# A minibinder against a bacterial restriction endonuclease

The target is a bacterial restriction endonuclease with the sequence: MNNFQRDDAISNAHVGRDFEEAALKYFEEQHVRIGKEVSLPVGVGERKKHHVFDLGSTVDGEKLIVECKSHKWTSGGNVPSAKVTVWNEAMYYFLLTPEDYRKVFFLLRDYSERRGETLGEYYIRRYGHLIPEDVEMMEYDEKDGSVRLLPLI

The starting minibinder has the sequence: MTREQRLARLRRRLRRLQFRLRMFRHQLYHDGSLSPRERRAIRRAIERVRRRIRDVQREIRRVKAS

Backbone model:
């Protein structure tokens, strides 16, 4: 049990780093200025603290923040509820970031035969009311490296 | 907010909507592997984005004329 958790944590960190590279490569191919770890002050009031977004740019005319999530359905094919909470947290940070930033939620395509939808499609269906209107939901398919913009409701 | 600031905000919004439209059109006409459900969802998204573009363009004209 503990060894599996440790192995999962190491695997998740490695997968997360590889996934960020996939996102970085995509934006570079689109000729979008992008780098790693963009730190911005975020907060609901005057008291703000810096939050580090996975990728982006602070260059005027090219302002961008990207959150990368490589989560999949659980091994039993169920909703990864703890991961959905992390997605909702990212949406809140996006909501609190100035509108002059382009905002991208970059997620991994994971289709469920049983449900007839991907995890990203599930999230939009169930939690779309929490997605700020200026957030772009991009779905990366690791099978062929393609990226798709998900239609919001 | 100043008139210039309002226009800059609206023009930025317009550019982002135009990007979304280009992405959805490309996906619809370039990706032969889309399911009928996915195609319908993209077509609906295109219609929504087109409406939002028209609304933003109208507001830009209103602000310029005010």
């Amino acid at each position: 049990m503990n060894n599996f958790q440790r192995d999962d944590a190491i695997s998740n960190a490695h997968v997360g780093r590889d996934f960020e590279e996939a996102a970085l490569k995509y934006f570079e191919e689109q000729h979008v200025r992008i780098g790693k770890e963009v730190s911005l002050p975020v907060g609901v009031g005057e008291r703000k603290k810096h939050h580090v977004f996975d990728l982006g740019s602070t260059v005027d005319g090219e302002k961008l923040i990207v959150e990368c999530k490589s989560h999949k359905w659980t091994s039993g094919g169920n909703v990864p509820s703890a991961k959905v909470t992390v997605w909702n947290e990212a949406m809140y940070y996006f909501l609190l970031t100035p509108e002059d930033y382009r905002k991208v939620f970059f997620l991994l395509r994971d289709y469920s035969e049983r449900r007839g939808e991907t995890l990203g499609e599930y999230y939009i269906r169930r939690y779309g009311h929490l997605i700020p209107e200026d957030v772009e939901m991009m779905e990366y398919d690791e099978k062929d490296g393609s990226v798709r913009l998900l239609p919001l409701i | 907010m100043t008139r210039e600031q309002r226009l800059a905000r609206l023009r930025r919004r317009l550019r982002r909507l135009q990007f979304r439209l280009r992405m959805f059109r490309h996906q619809l006409y370039h990706d032969g592997s889309l399911s009928p459900r996915e195609r319908r969802a993209i077509r609906r998204a295109i219609e929504r984005v087109r409406r939002r573009i028209r609304d933003v363009q109208r507001e830009i004209r209103r602000v310029k004329a005010s």

All structures and effects described here are a model's predictions, unverified by measurement.

## Binder helix 1 and the adjoining loop

Following M23Q+Q27E, predicted affinity falls sharply relative to the template, the best design so far and at this point the starting sequence. In the template, binder M23 rests on target L149, while binder Q27 lies against target R148 and L149 and hydrogen-bonds to the L149 backbone. The replacements make one side chain polar and turn the other into a carboxylate, which cannot donate a hydrogen bond. Either could be harmful, but the model finds no reliable placement for this design, and the effects cannot be separated.

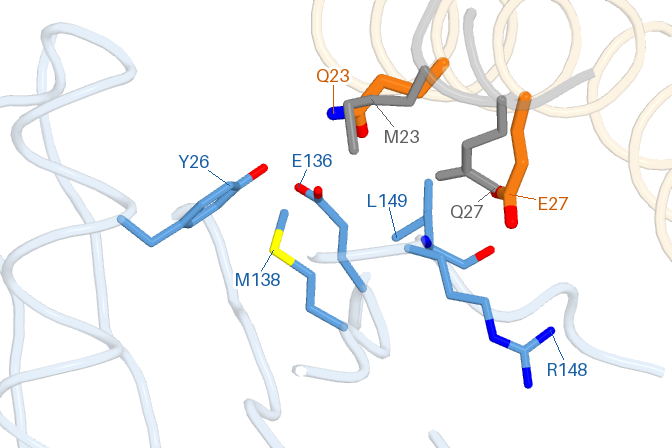
Binder replacements M23Q+Q27E, with old side chains in gray, new ones in orange, and target residues including M138, R148 and L149 in blue. In every panel, a dashed line is a polar contact in that particular model; the text counts only contacts that most of the models share.

The R13Q+Q27F design is predicted to be strongly affinity-reducing. Binder R13 gives up the charge that pairs with target E133, and position 27 trades its amide for a bulky ring unable to make the same backbone hydrogen bond. With no dependable complex to inspect, each replacement's share remains open.

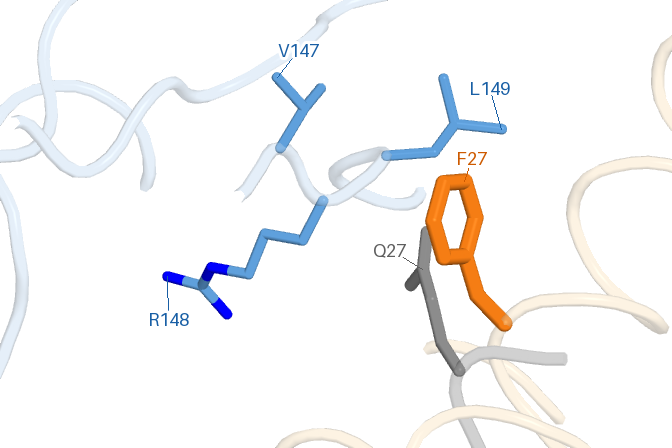
Binder Q27F beside target V147, R148 and L149.

The takeaway for S33T is that predicted binding holds steady. Neither serine nor threonine at this binder loop position keeps a lasting contact with the target, so the extra methyl group probably has nothing to act on. The template is unchanged.

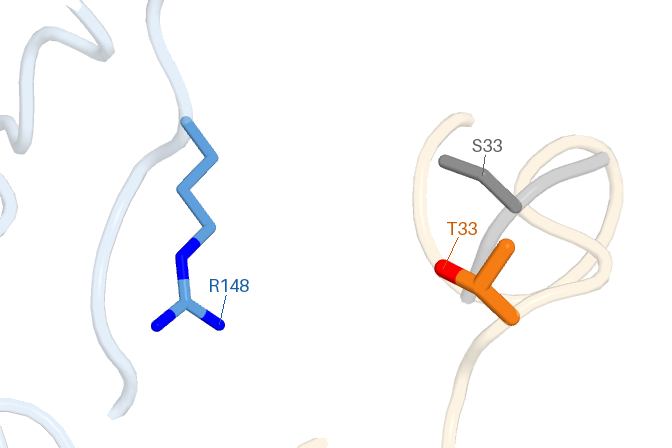
Binder S33T, shown with target R148.

Upon Q27D, the complex is expected to form less readily. Aspartate only grazes target R148 and L149, and the backbone hydrogen bond is gone. Further along the helix, binder R16 leaves target D100 and R102 for a salt bridge with D134, binder F19 loses target M138, and binder R12 meets target E99. This single replacement suggests that glutamine's reach and amide are worth more than a negative charge near target R148.

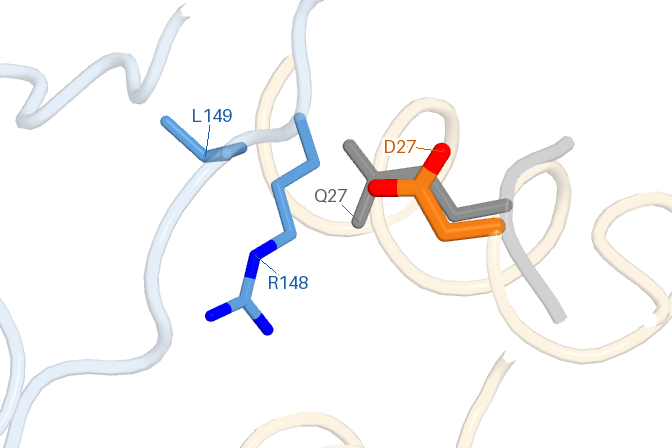
Binder Q27D next to target R148 and L149.

## Around target E99, R102 and E136

Were the binder to take on R9I+F19W, the predicted result would be an improvement in binding. Binder I9 still touches target E99, though without arginine's salt bridge. Binder W19 keeps phenylalanine's contacts with target E136 and M138 and extends to L149, from which binder M23 largely withdraws. The broader indole plausibly covers this surface better, although the gain cannot be assigned to either replacement alone. Both are carried into the new template.

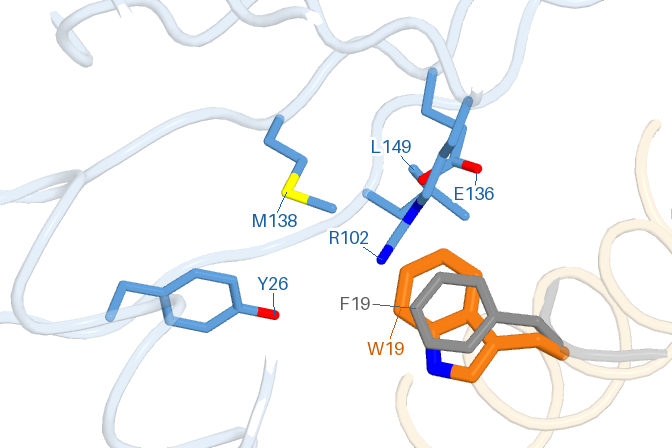
Binder F19W among target R102, E136, M138 and L149.

Computed affinity following R16E, with this template as reference, decreases steeply. Glutamate touches target R102 as arginine does, but it brings a negative charge close to target E136. Binder R13 exchanges its salt bridge to target E133 for contact with D134, and binder R12 engages target D100. Repulsion within an already acidic neighborhood is a likely cause of the loss.

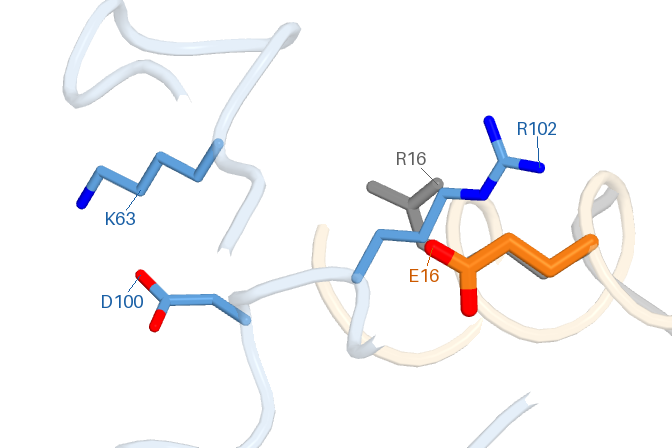
Binder R16E with target K63, D100 and R102.

## Target E133 and the C-terminal segment

R37K+R52Q is classed as affinity-neutral in the prediction. On binder helix 2, position 37 loses a marginal contact with target G116, and Q52 only brushes target E133, where arginine forms a salt bridge. The links from binder R13 and R20 to E133 also disappear, as does the contact of binder W19 with target E136. The polar contacts around E133 thus seem to add little net stability, perhaps because water competes for them. Neither replacement is kept.

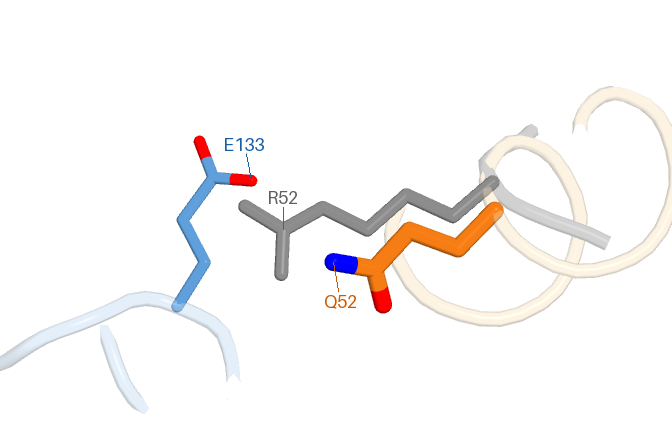
Binder R52Q beside target E133.

For M23W, the finding is that modelled binding deteriorates severely. The template's methionine makes only glancing contact with target L149, and with tryptophan the model cannot settle on a bound arrangement. Position 23 lies between binder W19 and Q27 on the same helical face, where there may be no room for another large ring.

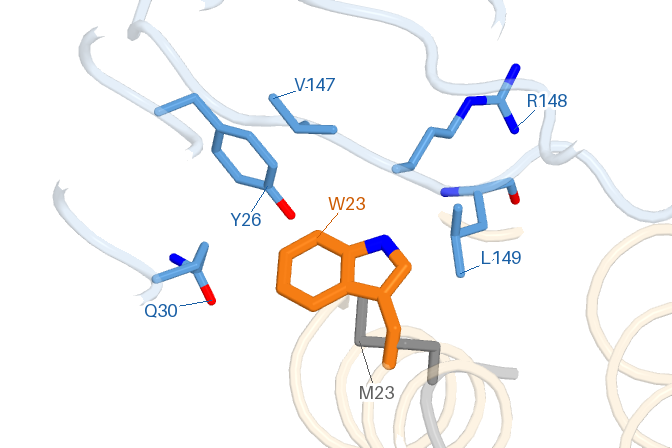
Binder M23W near target Y26, Q30, R148 and L149.

Upon R48L, the complex is predicted to form about as readily as before. Binder R48 hydrogen-bonds to the backbone of target L152 and leans on I153, whereas leucine retains just a faint contact with I153. These interactions at the very end of the target chain appear dispensable. The template keeps its arginine.

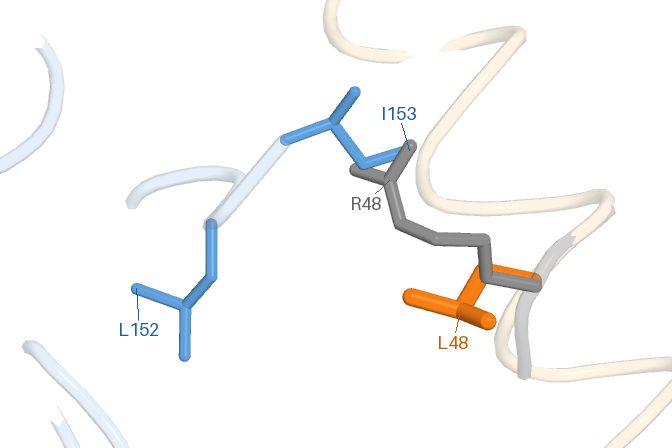
Binder R48L beside target L152 and I153.

## The binder surface around target L149

If the binder adopted R13L+Q27M, a large loss of binding would be expected. Leucine cannot form binder R13's salt bridge with target E133. Methionine is about as long as glutamine but lacks the amide that binder Q27 offers to the target L149 backbone. Length alone may therefore be insufficient at position 27, though a double replacement with no trustworthy structure cannot establish this.

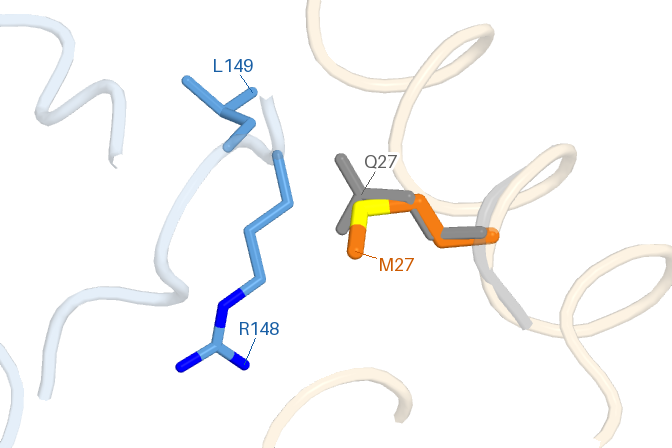
Binder Q27M laid onto the template's pose, with target R148 and L149.

Predicted affinity following Q27I+I42F drops far below that of the template. Branched, nonpolar isoleucine removes the same amide, while phenylalanine adds bulk on helix 2, where binder I42 just reaches target P151. No convincing complex emerges, so a lost hydrogen bond and crowding are both possible explanations.

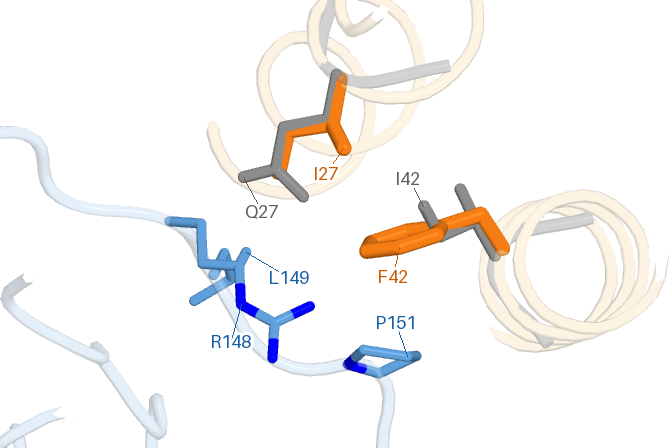
Binder Q27I+I42F superimposed on the template's pose, near target R148, L149 and P151.

The model places R20H+Q27I in the strongly affinity-reducing class. In the template, binder R20 spans two parts of the target, hydrogen-bonding to the E133 backbone and lying against L149. Histidine is probably too short to do both. The bound geometry is again uncertain, however, and Q27I, shared with the previous design, could account for the loss by itself.

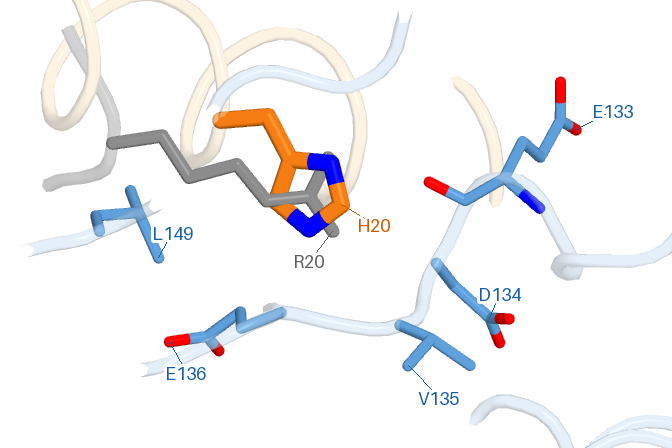
Binder R20H with target E133, D134, E136 and L149.

The upshot of R16M+R20N is that predicted binding deteriorates. Binder M16 contacts target E136 in place of R102, and binder N20 keeps target L149 but loses the hydrogen bond to the E133 backbone. Binder M23 regains target L149, while binder R13 loses its salt bridge. Removing two long, positive side chains from an acidic surface is a plausible cost, though their contributions are not separated.

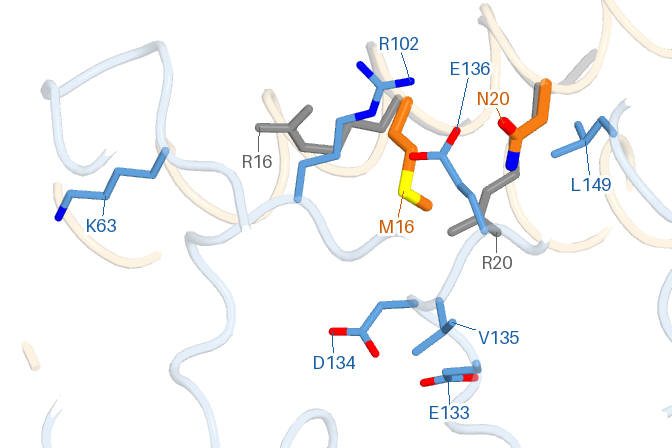
Binder R16M+R20N among target R102, E133, E136 and L149.

Upon F24Q, the modelled complex forms much less readily. The ring of binder F24 covers target L149, L150 and P151, whereas glutamine touches only L149. Binder W19 also loses target M138, and binder Q27 loses target R148. New contacts from binder I42 and R48 to target P151 and I153, respectively, do not compensate. This run of leucine and proline appears to need a broad, nonpolar partner.

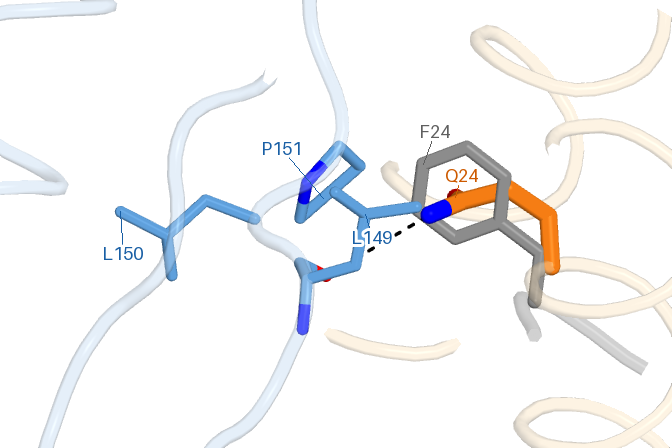
Binder F24Q against target L149, L150 and P151.

Were the binder to acquire M23T+R58A, the computed result would be better binding. Binder T23 sits against target L149, which the template's methionine scarcely reaches, and binder position 58 has no persistent target contact before or after. A compact side chain may fit well beside binder W19, but alanine could also help by favoring helix 2, so the credit stays with the pair. This design becomes the template.

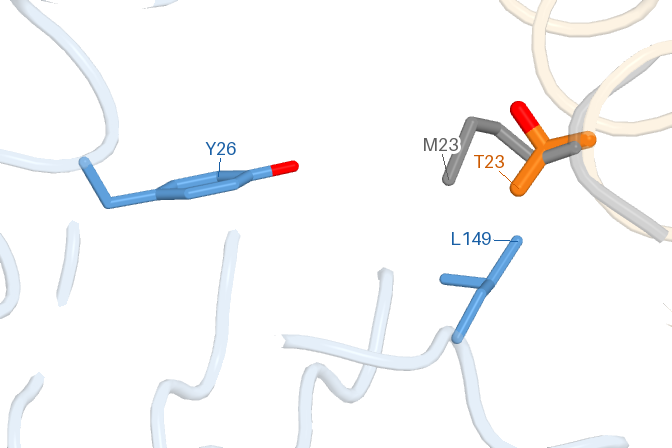
Binder M23T beside target Y26 and L149.

Against that template, expected affinity following Q27D+I42L decreases. Binder D27 holds neither target R148 nor the L149 backbone, and binder L42 loses isoleucine's light touch on target P151. Binder A41 also leaves P151, and binder W19 leaves target E136. New polar links, from binder R12 to target K63 and D100 and from binder R16 to target E136, do not make up the difference. The result agrees with that of Q27D alone.

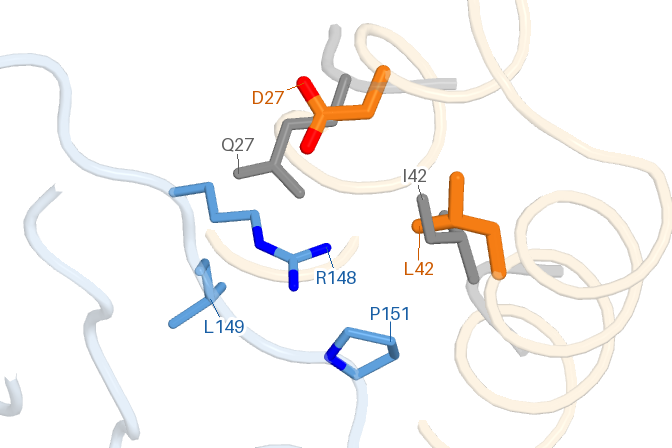
Binder Q27D+I42L with target R148, L149 and P151.

## Binder positions 13 and 19

R13N+W19K is predicted to be affinity-reducing. In the current template, binder R13 forms salt bridges with target E99 and E133, whereas asparagine merely skims E99. Binder K19 retains none of tryptophan's contacts with target E136, M138 and L149, despite a charge complementary to E136. Binder R16 gains a hydrogen bond to the target D100 backbone. Lost aromatic packing is a reasonable explanation, although this design does not isolate it.

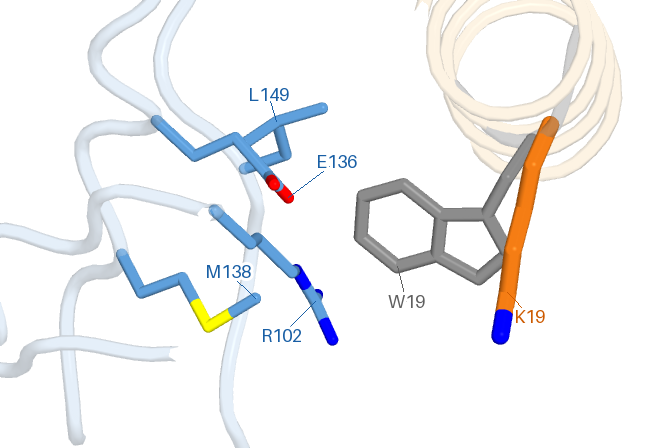
Binder W19K near target R102, E136, M138 and L149.

The takeaway for R13V is that predicted binding improves. Valine gives up both salt bridges and hardly contacts target E99, but other residues gain. Binder R12 forms a salt bridge with target D100, binder R16 hydrogen-bonds to the D100 backbone, and binder I42 settles onto target P151. The benefit is probably indirect: removing one arginine from a crowded positive cluster may let the remaining side chains seat better. The replacement is kept.

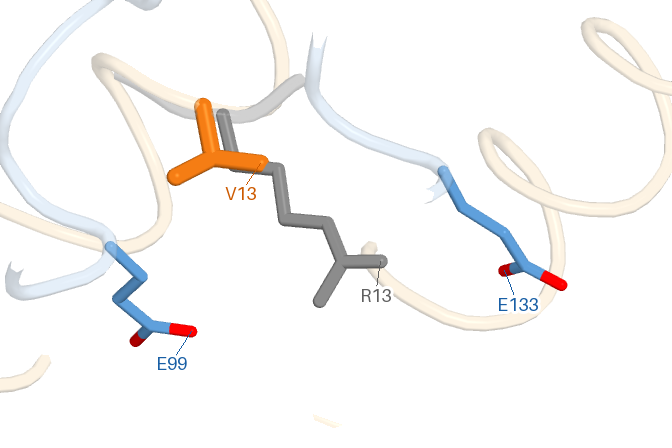
Binder R13V with target E99 and E133.

## The interface as a whole

The best design carries R9I+R13V+F19W+M23T+R58A and is predicted to bind far better than the starting one, with a confidently modelled interface.

Its sequence is: MTREQRLAILRRVLRRLQWRLRTFRHQLYHDGSLSPRERRAIRRAIERVRRRIRDVQAEIRRVKAS

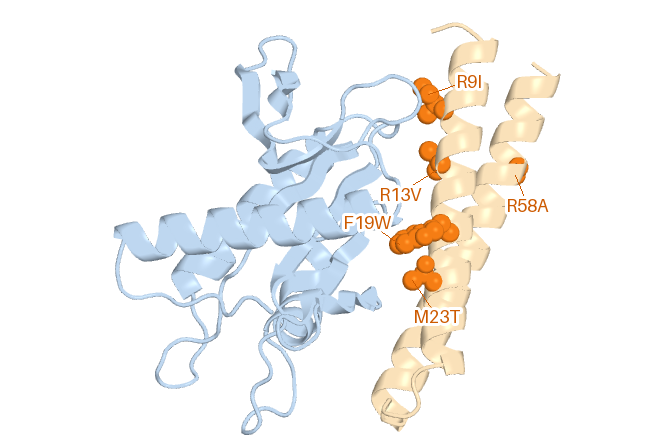
The whole final complex, with the target in pale blue, the binder in pale orange, and side chains that differ from the start as orange spheres.

The predictions favor a binder whose first helix closes around target L149. Binder position 24 calls for a broad nonpolar side chain, such as phenylalanine, across target L149 to P151. Position 27 calls for glutamine, which reaches the L149 backbone, and every design that replaces it fares worse. Tryptophan at 19, extending over target E136 and M138, and compact threonine at 23 are also favored, although each arrives with a second replacement. From helix 2, binder A41, I42 and A45 complete the packing around target P151.

Toward the target's acidic residues, the predictions favor arginine at binder position 16 and, less certainly, at 20, both of which reach backbone groups. Other arginines appear less important: valine is preferred at 13, and those at 37, 48 and 52 can be exchanged with little predicted effect, so a modelled salt bridge is not in itself a reason to keep a residue. The changes to avoid are a negative charge at binder position 16 or 27, a bulky ring at 23, and a polar side chain in place of the ring at 24 or, probably, at 19.